The binder covers a surface made of the target's N-terminal strand and the two helices that follow it, where nonpolar side chains lie among arginines, glutamines and glutamates. The target is a RelE/ParE family toxin from a type II toxin-antitoxin system of Brevundimonas, possibly one domain of it, and the binder is an 89-residue minibinder. All structures here are models, and every effect on binding is predicted from them rather than measured.

Target sequence: MKVIVTPVAQADLRRLGQFLVAKSPRAARRAVNLIEEALISLQEMPDRTPIREDGIRELMVRFGAGGYVARYRVMADHVIVLRIFHMREDR

Starting binder: MKEEIKKWIEKLDKLINSEGDWNISKDPEDRKIRKEAAKFMFELSKKLDKELSKKLAVLAFMFALSDPKIAKEALEILKKIEKEIEEEQ

The two are predicted to dock like this:
């Protein structure tokens, strides 16, 4: 199943990258790998997570003591990633 | 260094022509190439002035996860660096 990242989620990724790079480029590189693997995993069994509201699902990406959330929706022939944010932001 | 930048400019140019919306690639080889490009850009950013370094590192982060428009921004920065290296010779 194809995974599409929306312009809003792209902007989320840019903000996350800016924050992480400012703290530690090494942490940014690690976070990229974890987020990529999580998004790739949505190509298979994307409906494995519970639905929160309005068909929206969340995939947790652990990183250290916290992590990230990929908020997404499963469509007929693709997954659309709506938001990507740090758990403390919970948007 | 100069040869590596040139090789990555060519590879990124080929990636820019993806169709439609952002896609997470199903092709493992395409994902590997994107990861290697991001690693190279992170490493290169360590050798740059602070402002350009931050910009390239953010683009490296985005490129690993993103569409061809992000690759185009990264490509322009790499071309600028290549030109500057040539002018110092």

At the start, a binder loop carrying W22 and I24 runs along the target's strand. The binder's second helix faces target R29, E36 and I40, while its third lays V58, F61, M62 and L65 against the target's helices. Mutations always refer to the binder, and each mutant is built on the best design so far and compared with it.

K39D+F42Y leaves predicted affinity about where it was. In the second helix, a lysine that only grazes target R29 becomes an aspartate that forms a salt bridge with it. The tyrosine still rests on R29 but trades target A28 for P25. The charge pairing looks favorable, yet the two mutations together bring no gain, and the starting design stays.

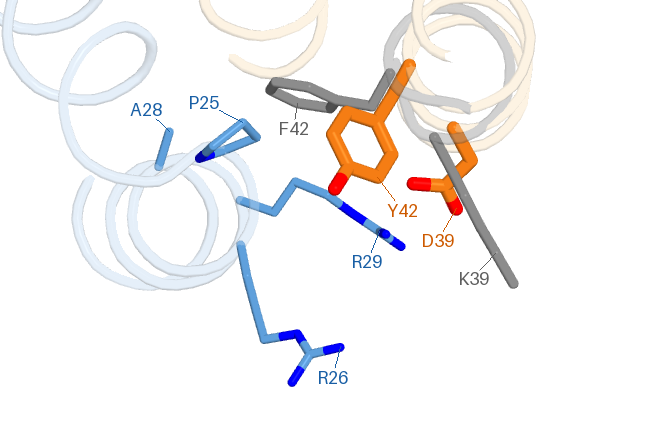
F42Y and K39D near target P25, R26, A28 and R29, with old side chains in gray, new ones in orange and target residues in blue. The close-ups each come from a single predicted structure, whose polar contacts are dashed; a bond that most other predictions lack is treated as absent in the text.

W22M+F42Q+E73L ranks worse. The original tryptophan lies on target V5 and Q10, the phenylalanine on target A28 and R29, and the glutamate of the fourth helix pairs with target R14. The mutant cannot be placed reliably on the target, so its contacts are unknown. Removing two aromatic rings and a charge at once plausibly costs too much.

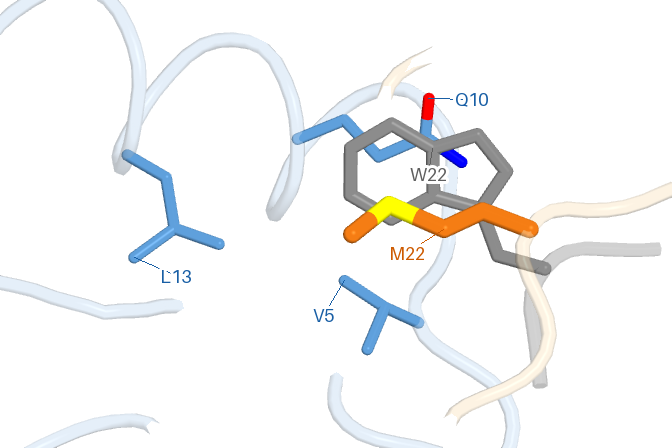
W22M with target V5, Q10 and L13.

With K26D+K39D+E76K, the modelled interaction gets stronger. Loop position 26 leaves target M1 and now just brushes target Q43, while D39 again bridges to target R29. Position 76 has no lasting contact with either charge. Binder A64 also settles on target V32, though F61 loses target L13 and L16. Since K39D brought no gain alongside F42Y, the salt bridge cannot simply be given the credit. All three mutations are carried forward.

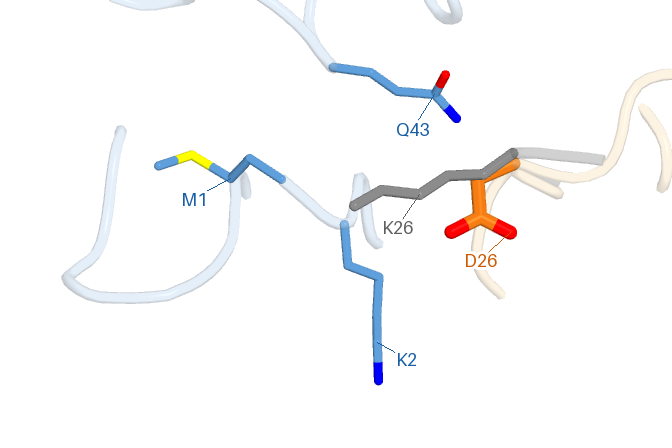
K26D with target M1, K2 and Q43.

D26K+K54E ranks about the same. The restored lysine returns to target M1, and E54 in the third helix lies against target V21, which K54 hardly reached. Binder W22 loses its backbone hydrogen bond to target V5 and its contact with L13, while F61 regains target L13. Either position 26 accepts both charges or the two mutations offset each other. Neither is kept.

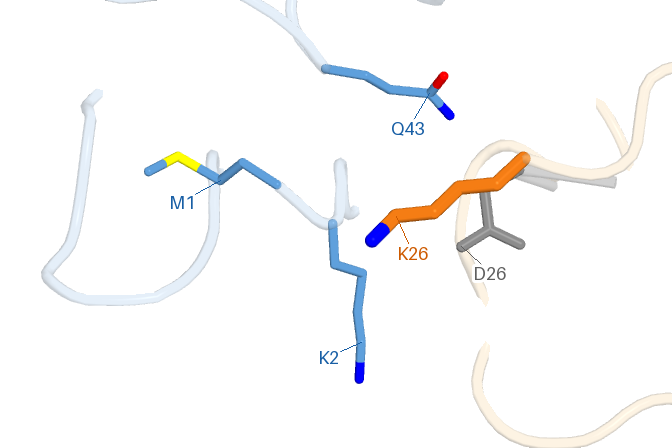
D26K with target M1, K2 and Q43.

N23V+K54M makes no appreciable difference to predicted binding. In the loop, valine keeps the asparagine's contact with target K2 but gives up I4. Methionine covers target V21 and A22, and binder R31 gains a salt bridge to target E36. The added nonpolar surface brings no net benefit, and the best design so far stands.

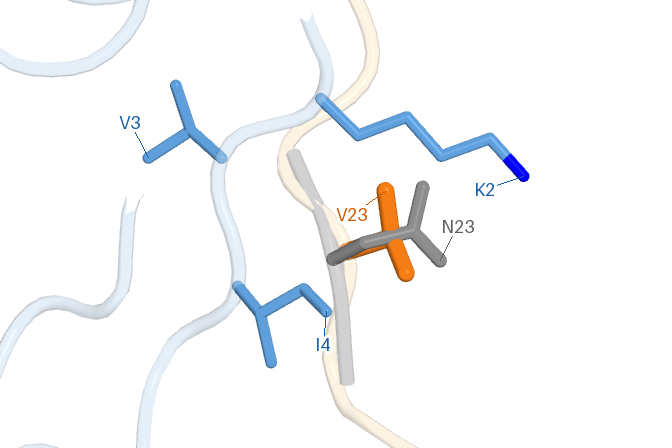
N23V beside target K2, V3 and I4.

Predicted affinity falls sharply with F42R+F61L, and no dependable bound structure emerges. F61 had filled a nonpolar patch formed by target G17, L20, A28 and V32, which a smaller leucine probably covers less well. F42 had rested on target R29, where an arginine would bring like charges together. Either change could be responsible.

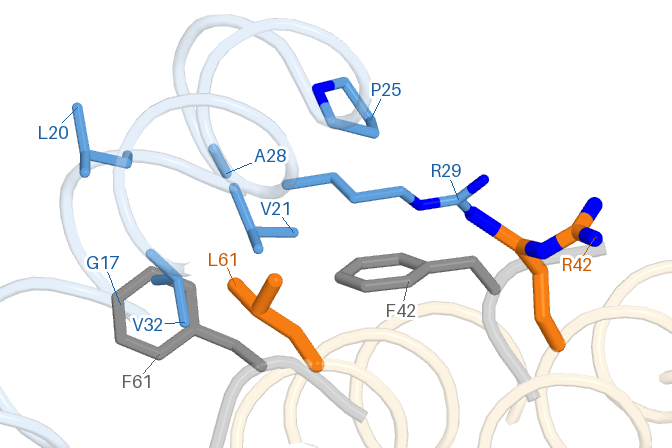
F61L and F42R with target G17, L20, V21, P25, A28, R29 and V32.

F40L+K54E ranks far better. E54 again lies against target V21, whereas position 40 in the second helix makes no sustained contact as phenylalanine or leucine. Elsewhere, binder D13 gains a salt bridge to target R14, the G20 backbone hydrogen-bonds to target Q10, and D26 reaches target I40. Some contacts go, including the bridge from binder K35 to target E36. K54E gave no gain when paired with D26K, so the leucine may be acting indirectly, perhaps by changing how the binder's helices sit together. Both mutations join the best design so far.

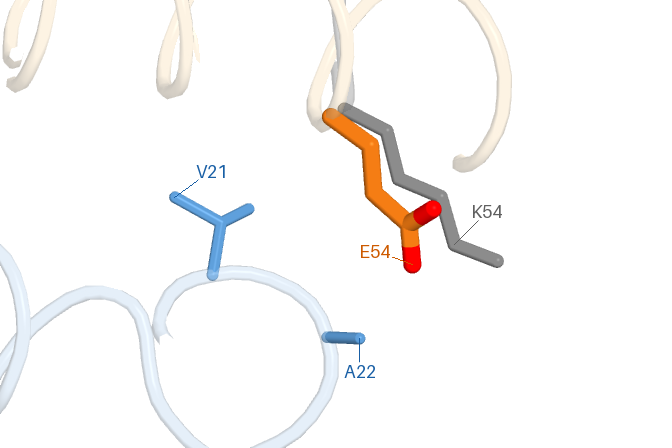
K54E next to target V21 and A22.

D21E+I24K is predicted to diminish binding greatly. The glutamate touches target I4 just as the aspartate did, but position 24 changes a good deal. Isoleucine nestles among target V5, L39 and I40 and makes a backbone hydrogen bond with V3. Lysine loses all of these, lying against V3 instead and retaining the backbone bond to target Q43. A charged side chain at this nonpolar site is the likelier cause.

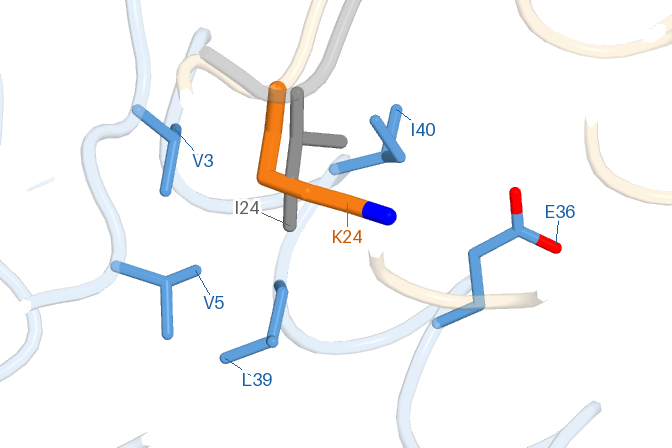
I24K with target V3, V5, E36, L39 and I40.

G20Q+W22H+N23W ranks far worse. Q20 lacks the glycine's hydrogen bond to target Q10, and H22 keeps none of the tryptophan's hold on target V5 and Q10. The new W23 lies on target V5, where the asparagine had touched I4. Binder I24 also loses its backbone bond to target V3. The loop appears to lose its pairing with the strand, and a tryptophan one position along does not make up for it.

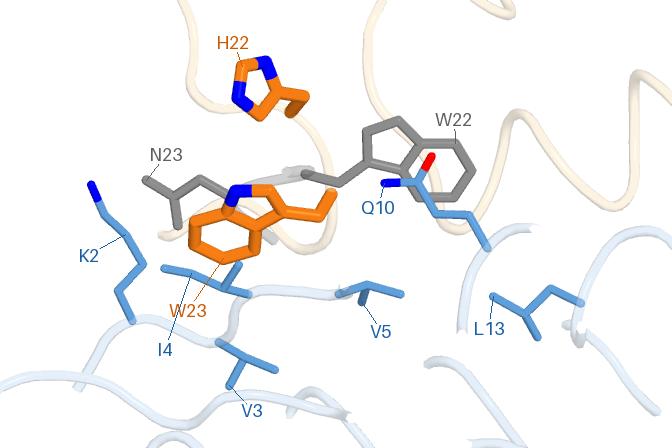
N23W and W22H with target K2, V3, I4, V5, Q10 and L13.

The modelled interaction gets much weaker with D26G+D39N. Glycine gives up the aspartate's contacts with target I40 and Q43, and asparagine reduces the salt bridge with target R29 to a hydrogen bond. Binder D13, G20 and D21 lose their links to target R14, Q10 and I4, while D21 and S25 turn to target K2. This suggests a rearranged loop, perhaps loosened by glycine, although the missing charge at 39 may also matter.

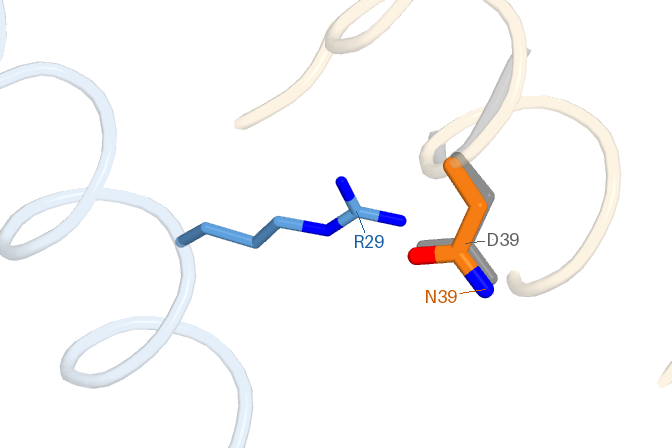
D39N facing target R29.

E54K+K76E, which restores two starting residues, leaves the ranking essentially unchanged. Lysine at 54 lies on target V21 as glutamate did, and position 76 remains out of regular contact. Neither charge seems important, which points to F40L as the main source of the earlier large gain, although no direct contact explains it. The best design so far retains E54 and K76.

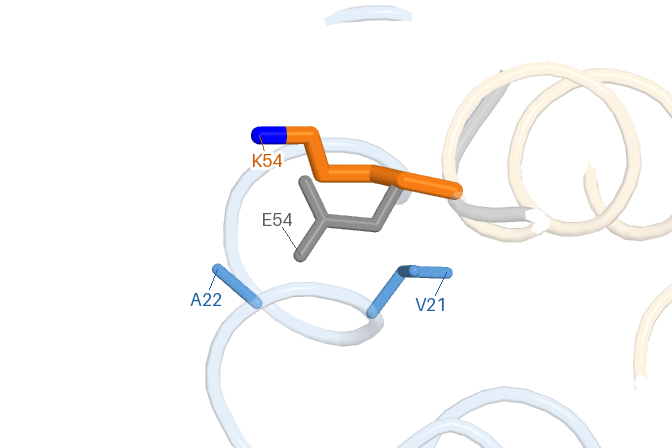
E54K next to target V21 and A22.

For D26G+D39N+A64N, predicted affinity drops steeply. G26 again leaves target I40 and Q43, N39 offers target R29 only a hydrogen bond, and binder S25 moves onto target K2 and V3. In the third helix, the small A64 had fitted against target V32, whereas asparagine lies toward E36. The first two mutations already fare badly without it, so A64N provides no rescue, and its own cost is unclear.

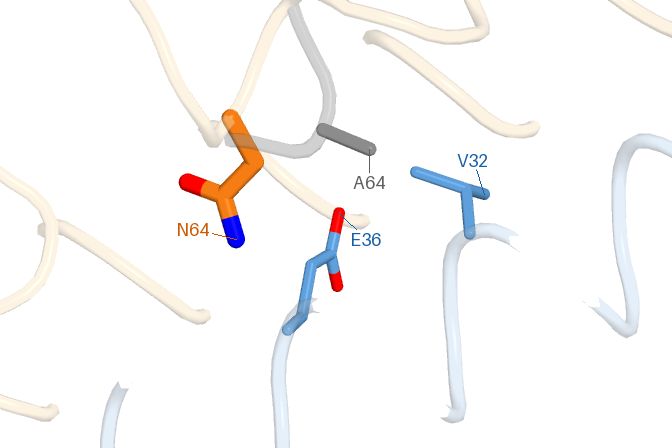
A64N with target V32 and E36.

E54P+M62R ranks much worse. Proline scarcely reaches target V21 and may disturb the third helix. Arginine at 62 lies along target R14 as methionine did, but now places a positive charge beside it, and the bridge from binder D13 to R14 disappears. Repulsion and a distorted backbone are both reasonable explanations.

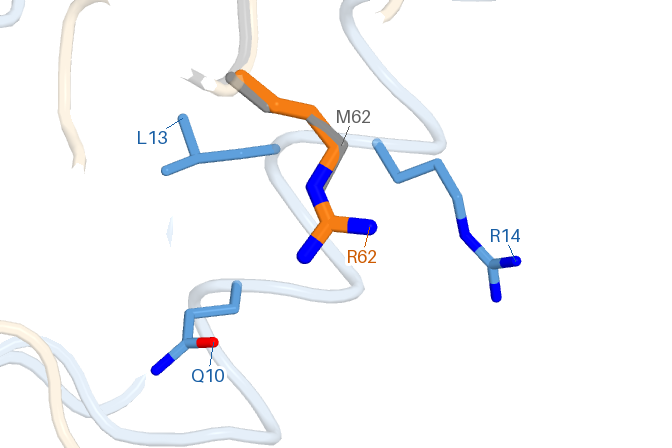
M62R with target Q10, L13 and R14.

W22L+E54I is predicted to diminish binding. Leucine preserves the backbone hydrogen bond to target V5 and the contact with Q10, but no longer packs against V5. Isoleucine at 54 makes only glancing contact with target V21, and binder L65 loses target I35. Because position 54 has accepted lysine, glutamate and methionine, the loss of the broad indole ring is the more likely cause.

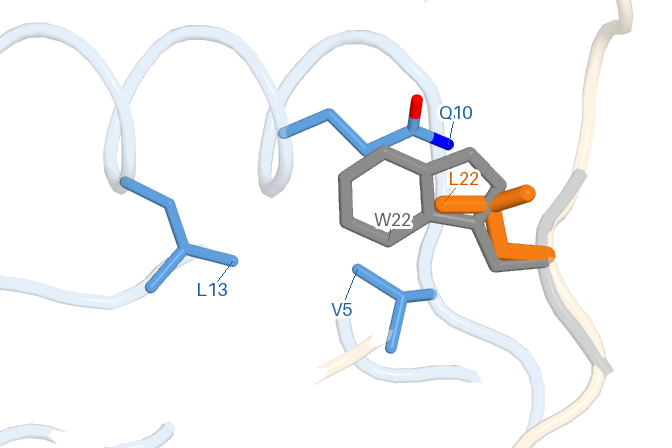
W22L with target V5, Q10 and L13.

W22Y+M62I+A64G weakens the modelled interaction considerably. Like leucine, tyrosine keeps the backbone bond and the contact with target Q10 without packing on V5. Isoleucine at 62 touches target L13 as well as R14, while glycine at 64 loses target V32 and may make the helix less stable. New polar links, from binder N17 to target R14 and binder R31 to target E37, do not appear to compensate for the lost packing.

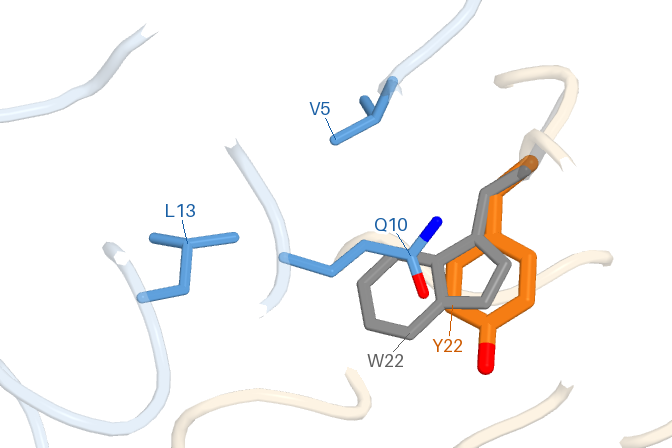
W22Y with target V5, Q10 and L13.

Predicted affinity falls with E19T+R31I+A57L. Loop position 19 only skims target Q10 before and after. R31 suits its site in the second helix, pairing its charge with target E36 while lying against I40, and isoleucine hardly reaches either. L57 adds target P25 to the alanine's contact with V21, but binder D26 loses target I40. Losing the arginine is the most evident cost, though it is not tested alone.

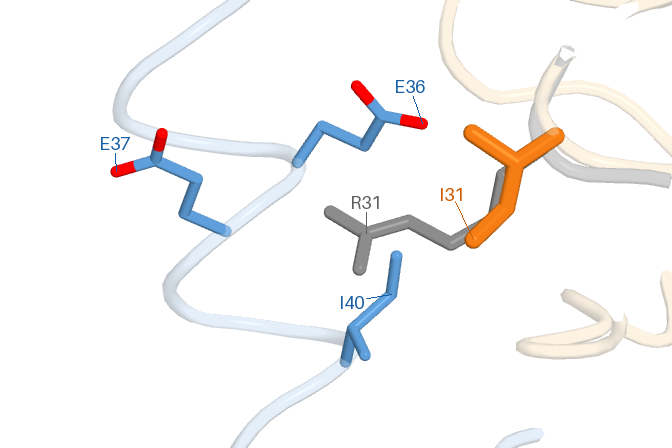
R31I with target E36, E37 and I40.

N17V+I24A+F61V ranks far worse, and its position on the target is too uncertain to read contacts from. N17, in the first helix, had only brushed target R14. I24 had been seated among target V5, L39 and I40, and F61 among target L13, L16, G17, L20, A28 and V32. Shrinking both side chains probably leaves the two nonpolar sites underfilled.

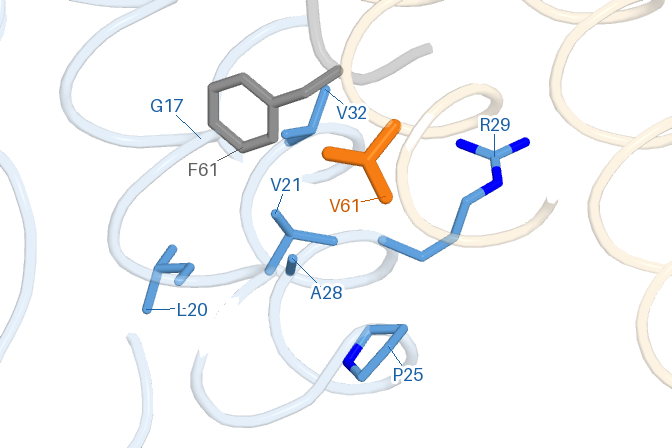
F61V with target G17, L20, V21, P25, A28, R29 and V32.

I24V+D26G is predicted to diminish binding severely. Valine, just one carbon smaller than isoleucine, still touches target L39 and I40 but loses V5 and the backbone bonds to V3 and Q43. Glycine again makes no lasting contact, and binder D13, G20 and D21 lose the same partners as in the other D26G mutants. That recurring pattern implicates the glycine, so the valine's share is uncertain.

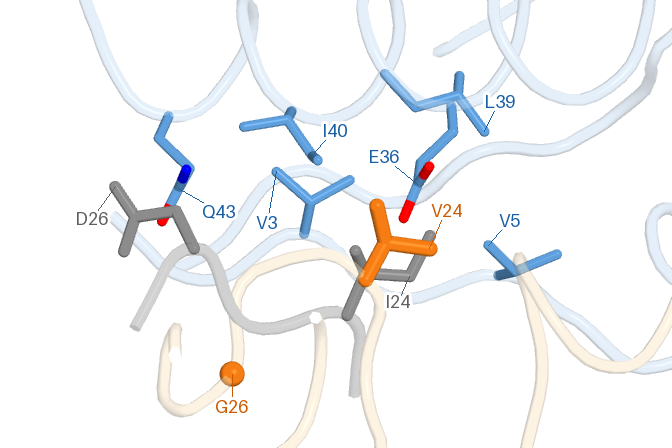
I24V and D26G with target V3, V5, E36, L39, I40 and Q43.

With W22T+L65K, the modelled interaction gets far weaker. Threonine holds the backbone bond to target V5 but none of the tryptophan's packing. L65 had spanned target L13, V32, I35 and E36. Lysine keeps only L13 of these and turns toward target V5 and Q10, hydrogen-bonding to the latter. Binder A64 also slips from target V32 to E36. A charged residue seems a poor substitute for leucine on this mostly nonpolar patch, even with the added bond.

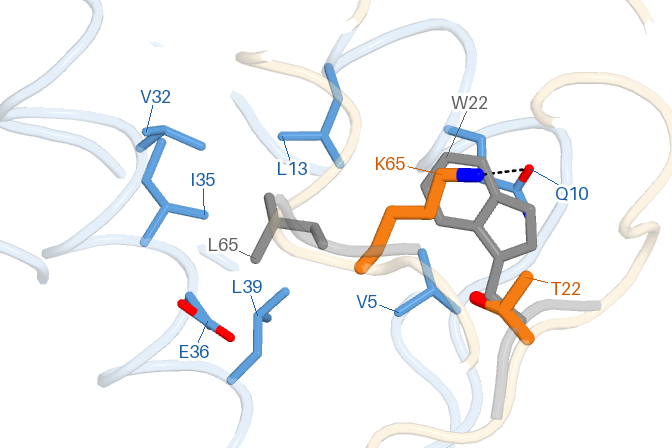
L65K and W22T with target V5, Q10, L13, V32, I35, E36 and L39.

The best design overall is the one reached with F40L+K54E, and it carries K26D+K39D+F40L+K54E+E76K relative to the start. It ranks far better than the starting binder, and its interface is predicted with confidence.

Final binder: MKEEIKKWIEKLDKLINSEGDWNISDDPEDRKIRKEAADLMFELSKKLDKELSEKLAVLAFMFALSDPKIAKEALKILKKIEKEIEEEQ

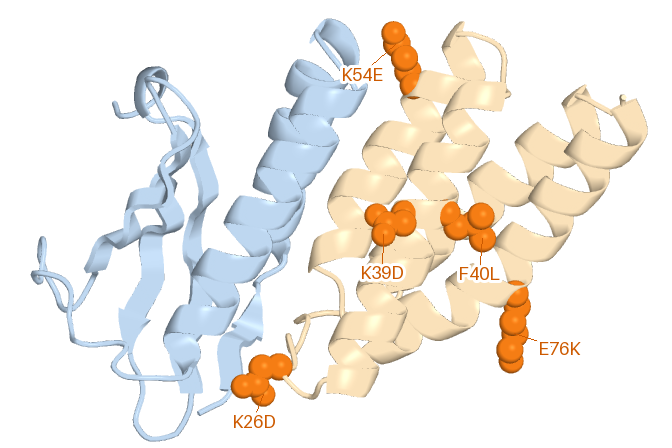
The whole final complex, with the target in pale blue, the binder in pale orange and side chains that differ from the start as orange spheres.

For this target, the predictions favor a binder that pairs a loop with the N-terminal strand and fills the nonpolar surface of the neighboring helices. In the loop, they favor tryptophan at 22 over target V5 and Q10, and isoleucine at 24 among target V5, L39 and I40, with both backbones hydrogen-bonded to the strand. In the third helix, they favor the large ring of F61 between the target's helices, a small A64 against target V32, and a nonpolar L65 on target L13, V32 and I35. Every mutant that replaces one of these residues ranks worse, though always in company with other mutations.

Around that core, the favored design matches the target's charges. Binder D13 meets target R14, with an uncharged M62 alongside. Binder D39 and E43 meet target R29, next to an aromatic residue at 42, and binder R31 and R34 meet target E36. Leucine appears preferable to phenylalanine at binder position 40 despite lying off the interface, while positions 54 and 76 seem to accept either charge.

The predictions argue against smaller side chains at 22, 24 and 61, lysine at 24 or 65, and new arginines facing target R14 or R29. They also caution against glycine at 26 or 64 and proline at 54, each of which may unsettle the backbone that holds the main side chains in place.